A phenylalanine on a loop, flanked by a strand and short helical stretches, marks the binding site on the target, UPF0102 protein HY044_01295 from the Patescibacteria group. The binder is a helical minibinder of 70 residues.

Target sequence: MKQENKLKGSKGENIARVYLQNKGYKIIDQNFENKFGELDLIMSKENTLIFIEVKLKTGDDFGSPEEMINSHKLRQIQNTGVSYLQKFPEIDNLYAQKQIDAVCIVLGPKGKVIRINHYENITF

Starting binder: QENEDDTEELDPEEQELASEAIRRIREELAARGELSKRERSRLFAQRLREFAAENGLPLYKVVQQYLKAQ

Predicted complex (target, then binder):
């Protein structure tokens, strides 16, 4: 269970990272965590630092990955993002703008990517 | 046909250059006792951006090198 979830998480993050890199995003950091939460991908584009939440579901899972992104999760990401910037104030000074994005991925039964959707600047 | 400039890390010579610059900037700013923590962070970011530009290095790769040194 735990190992299987970690493998799916890493796969989703790799797919999202490559997808976003092809859109001109640059990787800054990944898999940051502390006692308050986790940040899956931290990327930049121009003067913006973007915290990206990645959600992945397979074709056998009920519901959409978008349903896993709610106000509680977003607040957790926001708080963890503030903590990241407090730990690295130089990064905070390098990027004038910050935002939270989500990348939602659906895989088919054989692991083929069925869809990827990128939601920019999600807030509640 | 376009794989040439999409590496995620500086090459080893560039990594050494960036590591040296990061260390030098940190030392120079630490020697200025009149700077607050906030001022030091702002000046560090400015100097790092200037280093990247002066050496033709992508900022994000220099930032990656900075993060590795933490």
């Amino acid at each position: 269970m735990k190992q299987e979830n970690k493998l799916k998480g890493s796969k989703g993050e790799n797919i999202a990272r490559v997808y976003l890199q092809n859109k001109g995003y640059k990787i800054i950091d990944q898999n940051f965590e502390n006692k308050f939460g986790e940040l899956d991908l931290i990327m930049s584009k121009e003067n913006t630092l973007i915290f990206i939440e990645v959600k992945l579901k397979t074709g056998d899972d009920f519901g959409s990955p978008e349903e896993m992104i709610n106000s509680h999760k977003l607040r957790q990401i926001q708080n963890t993002g503030v903590s990241y910037l407090q730990k690295f104030p130089e990064i905070d000074n390098l990027y004038a703008q910050k935002q939270i994005d989500a990348v939602c991925i659906v895989l088919g039964p054989k692991g083929k990517v069925i869809r990827i959707n990128h939601y920019e600047n999600i807030t509640f | 046909q376009e794989n040439e400039d999409d590496t995620e890390e500086l090459d080893p010579e560039e990594q050494e250059l960036a590591s040296e610059a990061i260390r030098r900037i940190r030392e120079e700013l630490a020697a200025r006792g009149e700077l607050s923590k906030r001022e030091r962070s702002r000046l560090f970011a400015q100097r790092l951006r200037e280093f990247a530009a002066e050496n033709g290095l992508p900022l994000y790769k220099v930032v990656q090198q900075y993060l590795k040194a933490q």

All structures and outcomes here are computed, not measured, and real binding may differ. Each mutant is made from the baseline, the best design so far, and compared with it.

## Mutant 1

What does T7S/E8D/Y60H do? In the binder, Thr7 has no lasting contact, loop residue Glu8 hydrogen-bonds to target Gln21 and touches Ile27, and Tyr60 in helix 3 lies against target Lys26.

Result: The mutant is predicted to bind better and becomes the baseline. Ser7 stays free, Asp8 forms a salt bridge with target Arg17, His60 keeps the Lys26 contact, and binder Gln64 gains target Ile28. The new charge pair may help, but no edit is tested alone.

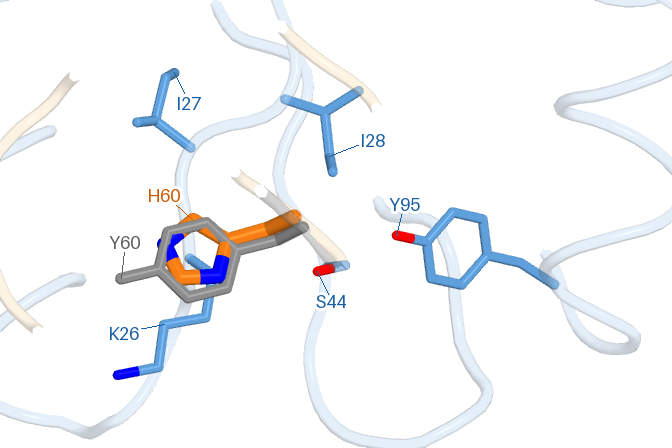
Y60H, with the old side chain in gray, the new one in orange, and target residues including Lys26, Ile27 and Ile28 in blue. Here and below, any dashes link polar atoms that lie close in one sampled model; only those that persist from model to model count as bonds in the text.

## Mutant 2

Binder Ser41, in helix 2, rests on target Pro89. How does S41A fare?

Result: It comes out ahead in the prediction and is carried forward. Ala41 touches target Glu90 as well as Pro89. A methyl group probably suits the nonpolar proline ring better than a hydroxyl does.

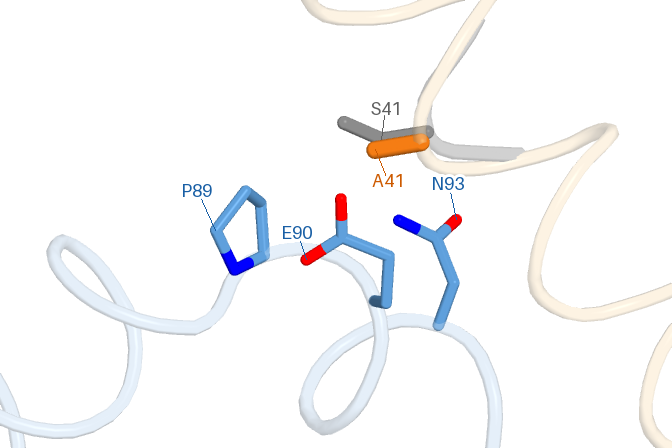
S41A beside target Pro89, Glu90 and Asn93.

## Mutant 3

What follows from L17K, at a helix 1 leucine with no stable target contact?

Result: Predicted binding is about the same, and the baseline stands. Binder Val63 registers a contact with target Ile91, but Lys17 is probably too distant for its charge to matter.

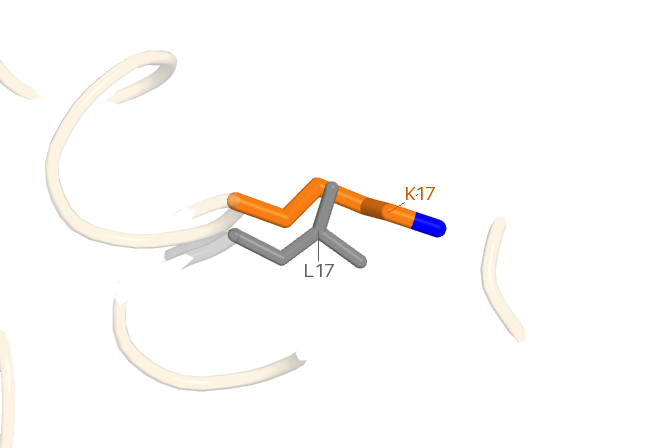
L17K, with no target residue near enough to draw.

## Mutant 4

Binder Glu50, in helix 2, also lacks a regular partner on the target. What does E50A do?

Result: The prediction is essentially level, so the edit is not kept. Ala50 is likewise unengaged, suggesting that this side chain contributes little to the interface.

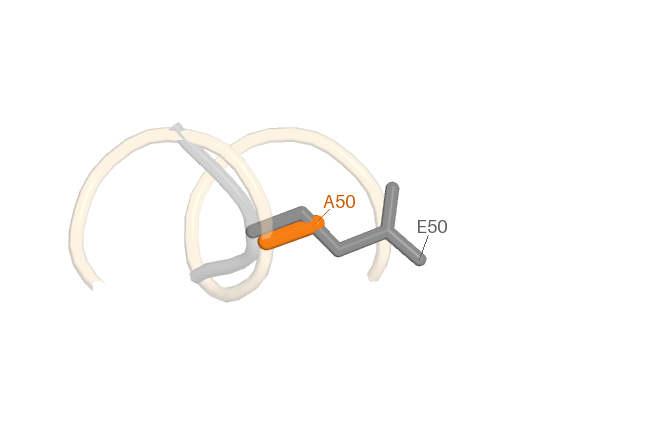
E50A, with no target residue within drawing range.

## Mutant 5

Binder Leu67, in helix 3, nestles among target Ile28, Asp29, Phe88 and Ile91. What happens with L67P?

Result: The mutant is predicted to bind far worse and has no reliable placement on the target. Proline lacks both leucine's reach and a backbone NH, so it probably loses nonpolar packing while disturbing the helix.

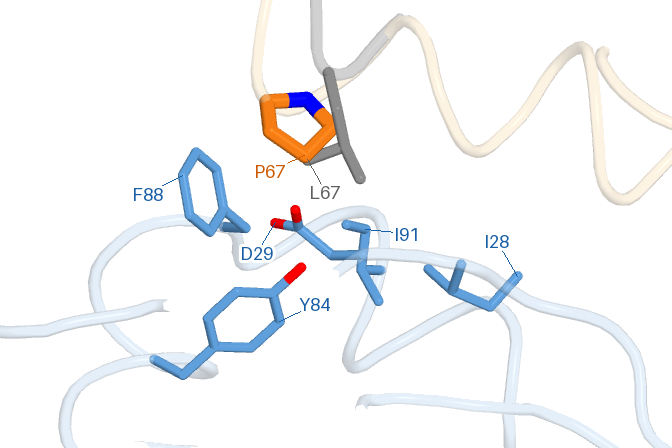
L67P with target Ile28, Asp29, Phe88 and Ile91.

## Mutant 6

Binder Tyr66, in helix 3, lies against target Glu90 and Ile91 and hydrogen-bonds to Glu90. What is the effect of Y66F?

Result: The edit is predicted to boost binding and joins the baseline. Phe66 keeps both packing partners without the hydrogen bond. The ring seems to be the useful part, and the bond may not have repaid the cost of drawing polar groups away from water.

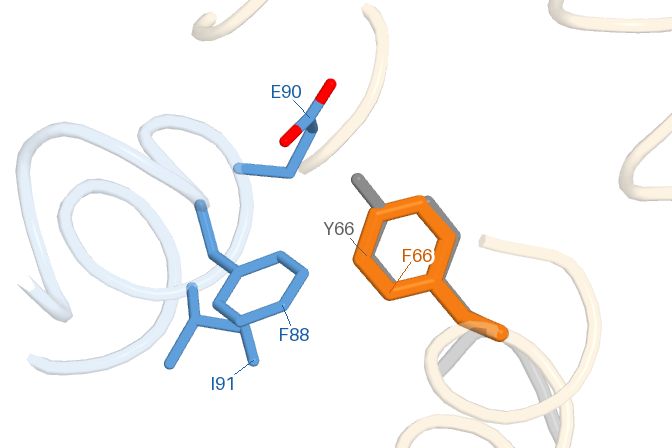
Y66F next to target Phe88, Glu90 and Ile91.

## Mutant 7

How does A45L/R49E/L67D fare? In binder helix 2, Ala45 touches target Asn93 and Leu94, and Arg49 hydrogen-bonds to the Leu94 backbone. Binder Leu67 occupies the patch around target Phe88.

Result: It comes out far behind in the prediction, with no dependable binding arrangement. Asp67 would bring negative charge to a greasy patch beside target Asp29, Glu49 cannot donate arginine's hydrogen bond, and Leu45 may be too large. Any of these could be responsible.

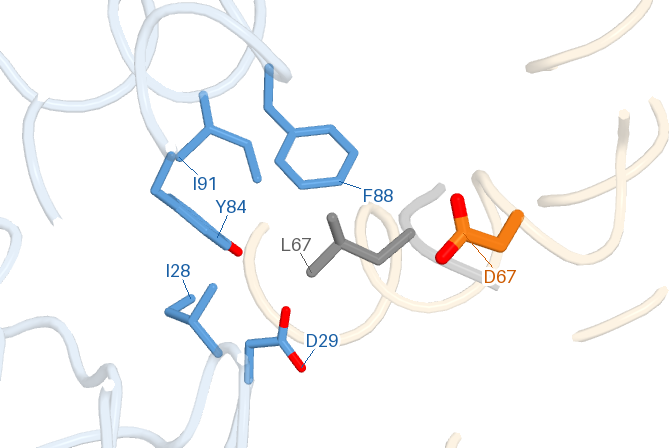
L67D, laid onto the earlier design's pose, near target Ile28, Asp29 and Phe88.

## Mutant 8

What comes of D8N/F44Y/L59F? Binder Asp8 pairs with target Arg17 and hydrogen-bonds to Gln21, Phe44 in helix 2 leans on target Glu90, and Leu59 in helix 3 grazes target Leu94 and Tyr95.

Result: Binding is predicted to be much worse, and the binder shifts. Asn8 only brushes target Glu33, Tyr44 has no lasting contact, and Phe59 meets target Asp29 and Ile91. The lost salt bridge or the added bulk could drive the move.

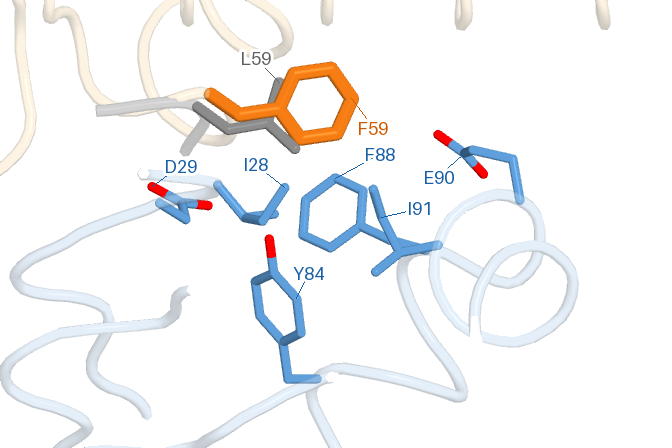
L59F, with the old binder laid onto the new pose, near target Asp29, Phe88 and Ile91.

## Mutant 9

What if F44M replaces the binder ring on target Glu90 with a flexible chain?

Result: Predicted binding hardly changes, and Phe44 stays. Met44 still covers Glu90, binder Ala45 now touches it too, and binder Arg49 and Leu59 settle against target Leu94. An aromatic ring appears unnecessary here.

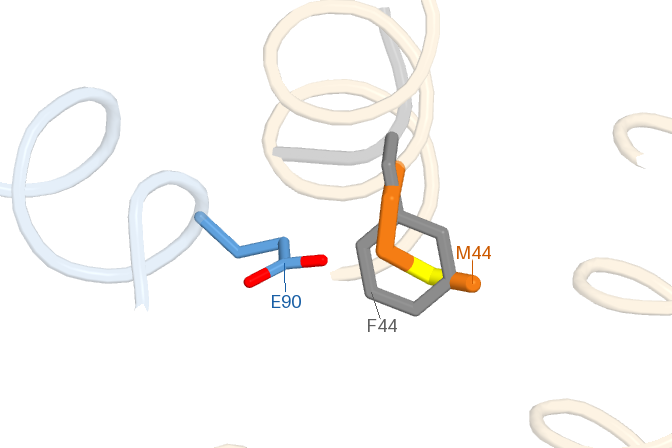
F44M against target Glu90.

## Mutant 10

Binder Ala45 sits against target Asn93 and Leu94. What does A45V change?

Result: The edit is predicted to diminish binding sharply. Val45 keeps those neighbours and adds target Glu90, while binder Val63 gains Leu94, so the contacts do not explain the loss. Valine's branching may crowd a tight junction, and it favors helices less than alanine does.

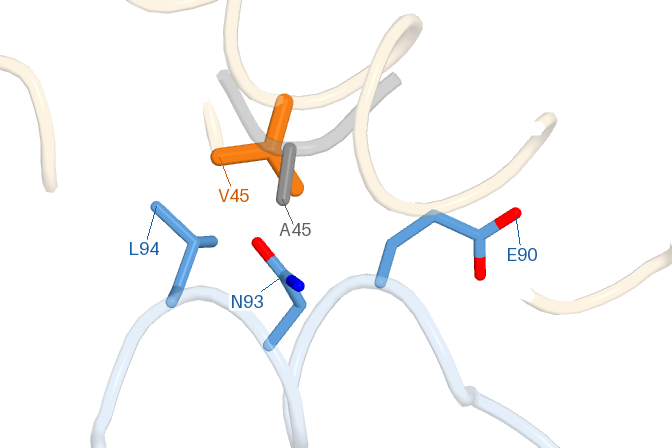
A45V among target Glu90, Asn93 and Leu94.

## Mutant 11

Binder His60 lies along target Lys26. How does H60R turn out?

Result: This mutant falls far behind in the prediction and docks differently. Arg60 makes a backbone-to-backbone hydrogen bond with target Ile28 and a salt bridge with Asp29, packing against both as well as Phe88 and Ile91. Repulsion from Lys26 may push it toward the patch that binder Leu67 held. Attractive new contacts need not make up for a changed pose.

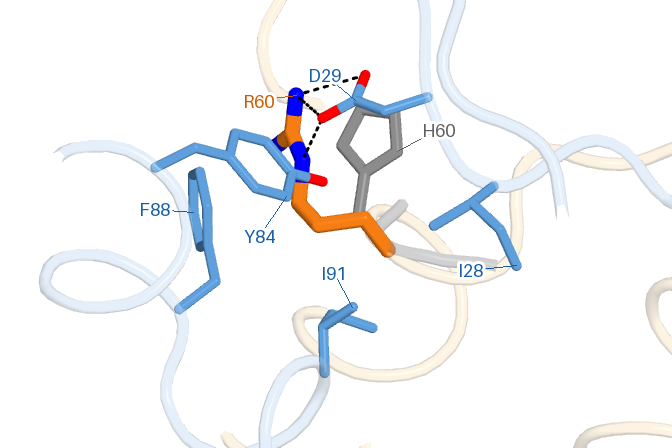
H60R, with the old binder laid onto the new pose, near target Ile28, Asp29, Phe88 and Ile91.

## Mutant 12

What happens when A45W puts tryptophan where alanine meets target Asn93 and Leu94?

Result: Far worse binding is predicted, and no convincing complex emerges. Together with the valine outcome, this suggests there is room for little more than a methyl group.

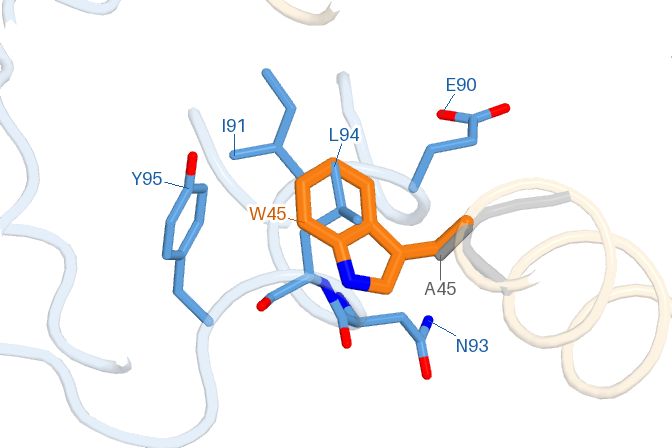
A45W, laid onto the earlier design's pose, by target Glu90, Asn93 and Leu94.

## Mutant 13

What does A41L/F44Y/A45M do to helix 2, where Ala41 touches target Pro89, Phe44 meets target Glu90, and Ala45 faces target Asn93 and Leu94?

Result: The edits are predicted to diminish binding greatly, leaving the binder's position uncertain. Larger side chains may hold the helix off the target. Met45 is a plausible cause given the other edits at that position, but it is not isolated.

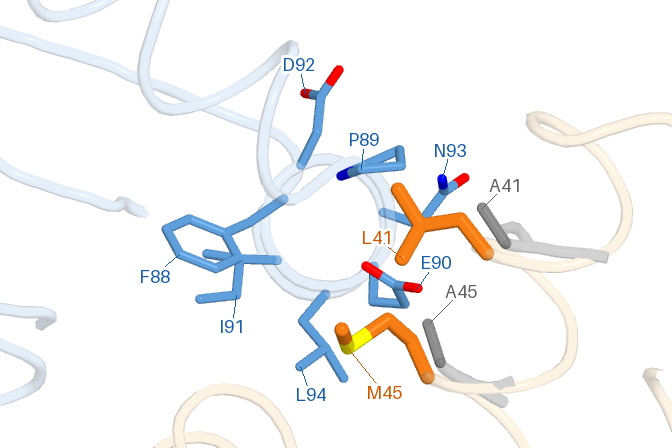
A41L and A45M, laid onto the earlier design's pose, near target Pro89, Glu90, Asn93 and Leu94.

## Mutant 14

How does F44A, which removes the binder ring lying on target Glu90, compare?

Result: It comes out behind in the prediction. Ala44 scarcely reaches Glu90, although binder Arg49 gains packing with target Leu94. Since methionine is tolerated, the position probably needs enough length to cover the glutamate's carbon chain.

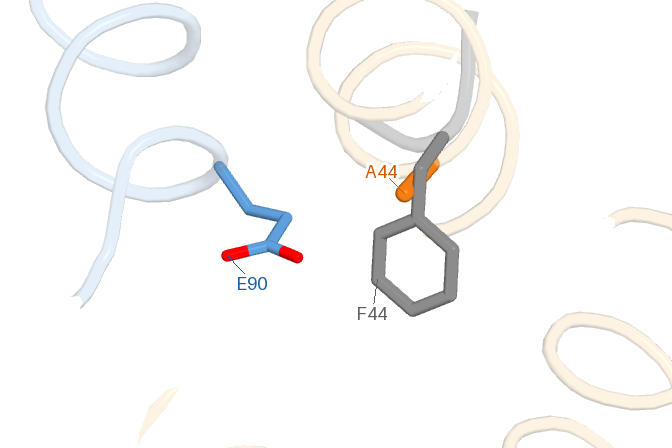
F44A opposite target Glu90.

## Mutant 15

Binder Phe66 spans target Glu90 and Ile91. What does F66L bring?

Result: The mutant is predicted to bind worse. Leu66 loses Ile91 and only skims Glu90. Being hydrophobic is apparently not enough without the reach of the ring.

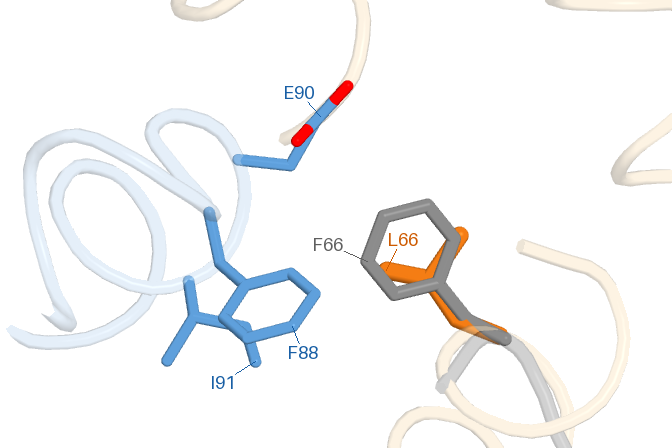
F66L near target Phe88, Glu90 and Ile91.

## Mutant 16

What if H60Y restores the starting tyrosine where histidine touches target Lys26?

Result: The two are about even in the prediction, and His60 remains. Tyr60 also lies on Lys26, and binder Leu59 gains packing with target Leu94. Either ring seems to serve, which hints that the gain in mutant 1 comes from its loop edits.

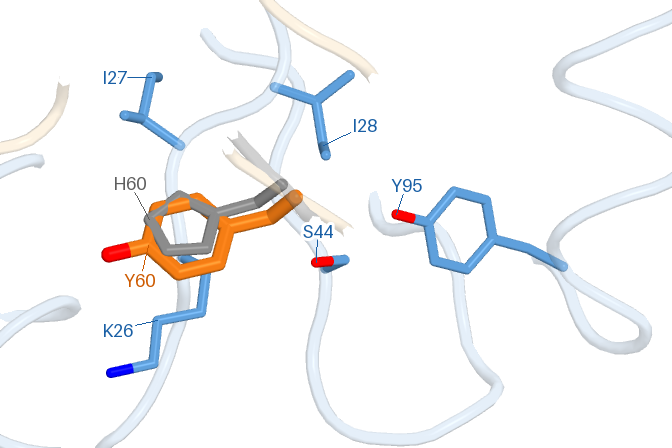
H60Y alongside target Lys26, Ile27 and Ile28.

## Mutant 17

What is the effect of L67Y, at the leucine lodged among target Ile28, Asp29, Phe88 and Ile91?

Result: Predicted binding drops steeply. Tyr67 keeps those partners and adds packing and a hydrogen bond with target Tyr84, while binder Arg49 gains packing with target Leu94. These contacts do not account for the drop, though the larger ring may strain the fit.

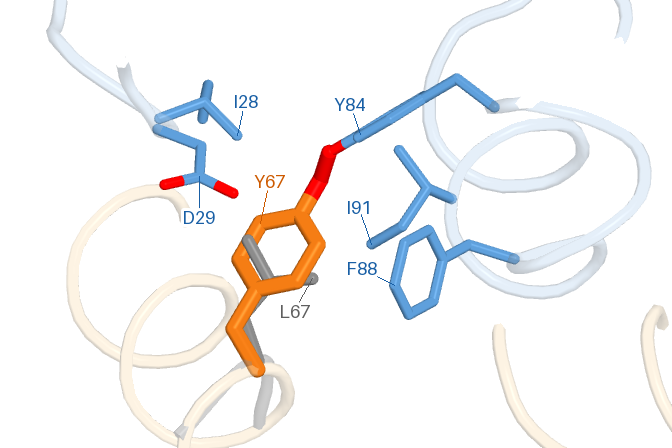
L67Y with target Ile28, Tyr84, Phe88 and Ile91.

## Mutant 18

How does L48A/H60Q/Q70K fare? Binder Leu48 in helix 2 brushes target Leu94, His60 rests on target Lys26, and the terminal Gln70 touches target Phe88.

Result: It lands far behind in the prediction, without a trustworthy pose. Losing the ring at position 60 may matter, as may weaker support between the binder's helices or the new terminal lysine. Their effects cannot be separated.

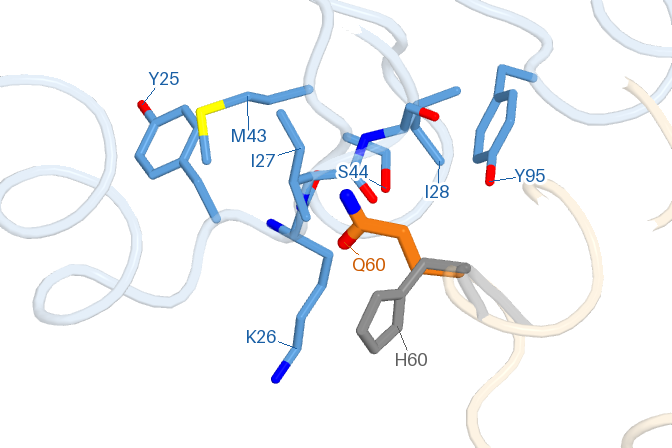
H60Q, laid onto the earlier design's pose, near target Lys26, Ile27 and Ile28.

## Mutant 19

What does L67I do, moving the branch point of the side chain that meets target Ile28, Asp29, Phe88 and Ile91?

Result: The mutant is predicted to bind about equally well, and Leu67 is retained. Ile67 loses Phe88 but holds the rest, probably because it matches leucine in size and nonpolar character.

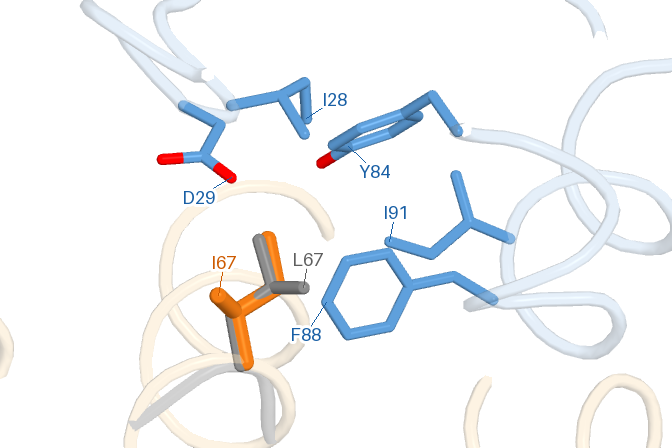
L67I amid target Ile28, Asp29, Phe88 and Ile91.

## The final design

The best design overall is mutant 6, which carries T7S/E8D/S41A/Y60H/Y66F. It is predicted to bind far better than the starting binder, and its interface is modelled with confidence.

Final binder: QENEDDSDELDPEEQELASEAIRRIREELAARGELSKRERARLFAQRLREFAAENGLPLHKVVQQFLKAQ

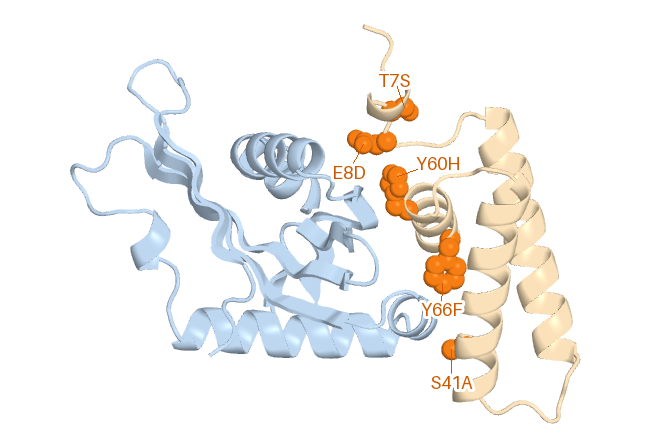
The whole final complex, with the target in pale blue, the binder in pale orange, and side chains that differ from the start as orange spheres.

## What does this target want from a binder?

The predictions favor a closely fitted nonpolar face on helix 3, where binder Val63, Phe66 and Leu67 together cover target Ile28, Phe88 and Ile91. Position 67 does best with leucine or isoleucine, and position 66 with phenylalanine over tyrosine or leucine. At position 60, histidine or tyrosine suits target Lys26.

On helix 2, they favor alanine at 41 against target Pro89, alanine at 45 against target Asn93 and Leu94, and phenylalanine or methionine at 44 to reach target Glu90. Polar contacts complete the modelled interface, though none is tested alone: binder Asp8 engages target Arg17 and Gln21, while binder Arg49 and Gln64 hydrogen-bond to the target backbone at Leu94 and Ile27, respectively.

The predictions argue against enlarging binder Ala45, trimming position 44 to alanine, placing arginine at 60, or putting proline, tyrosine or probably a negative charge at 67. They favor side chains that fit the available space over those that merely add contacts.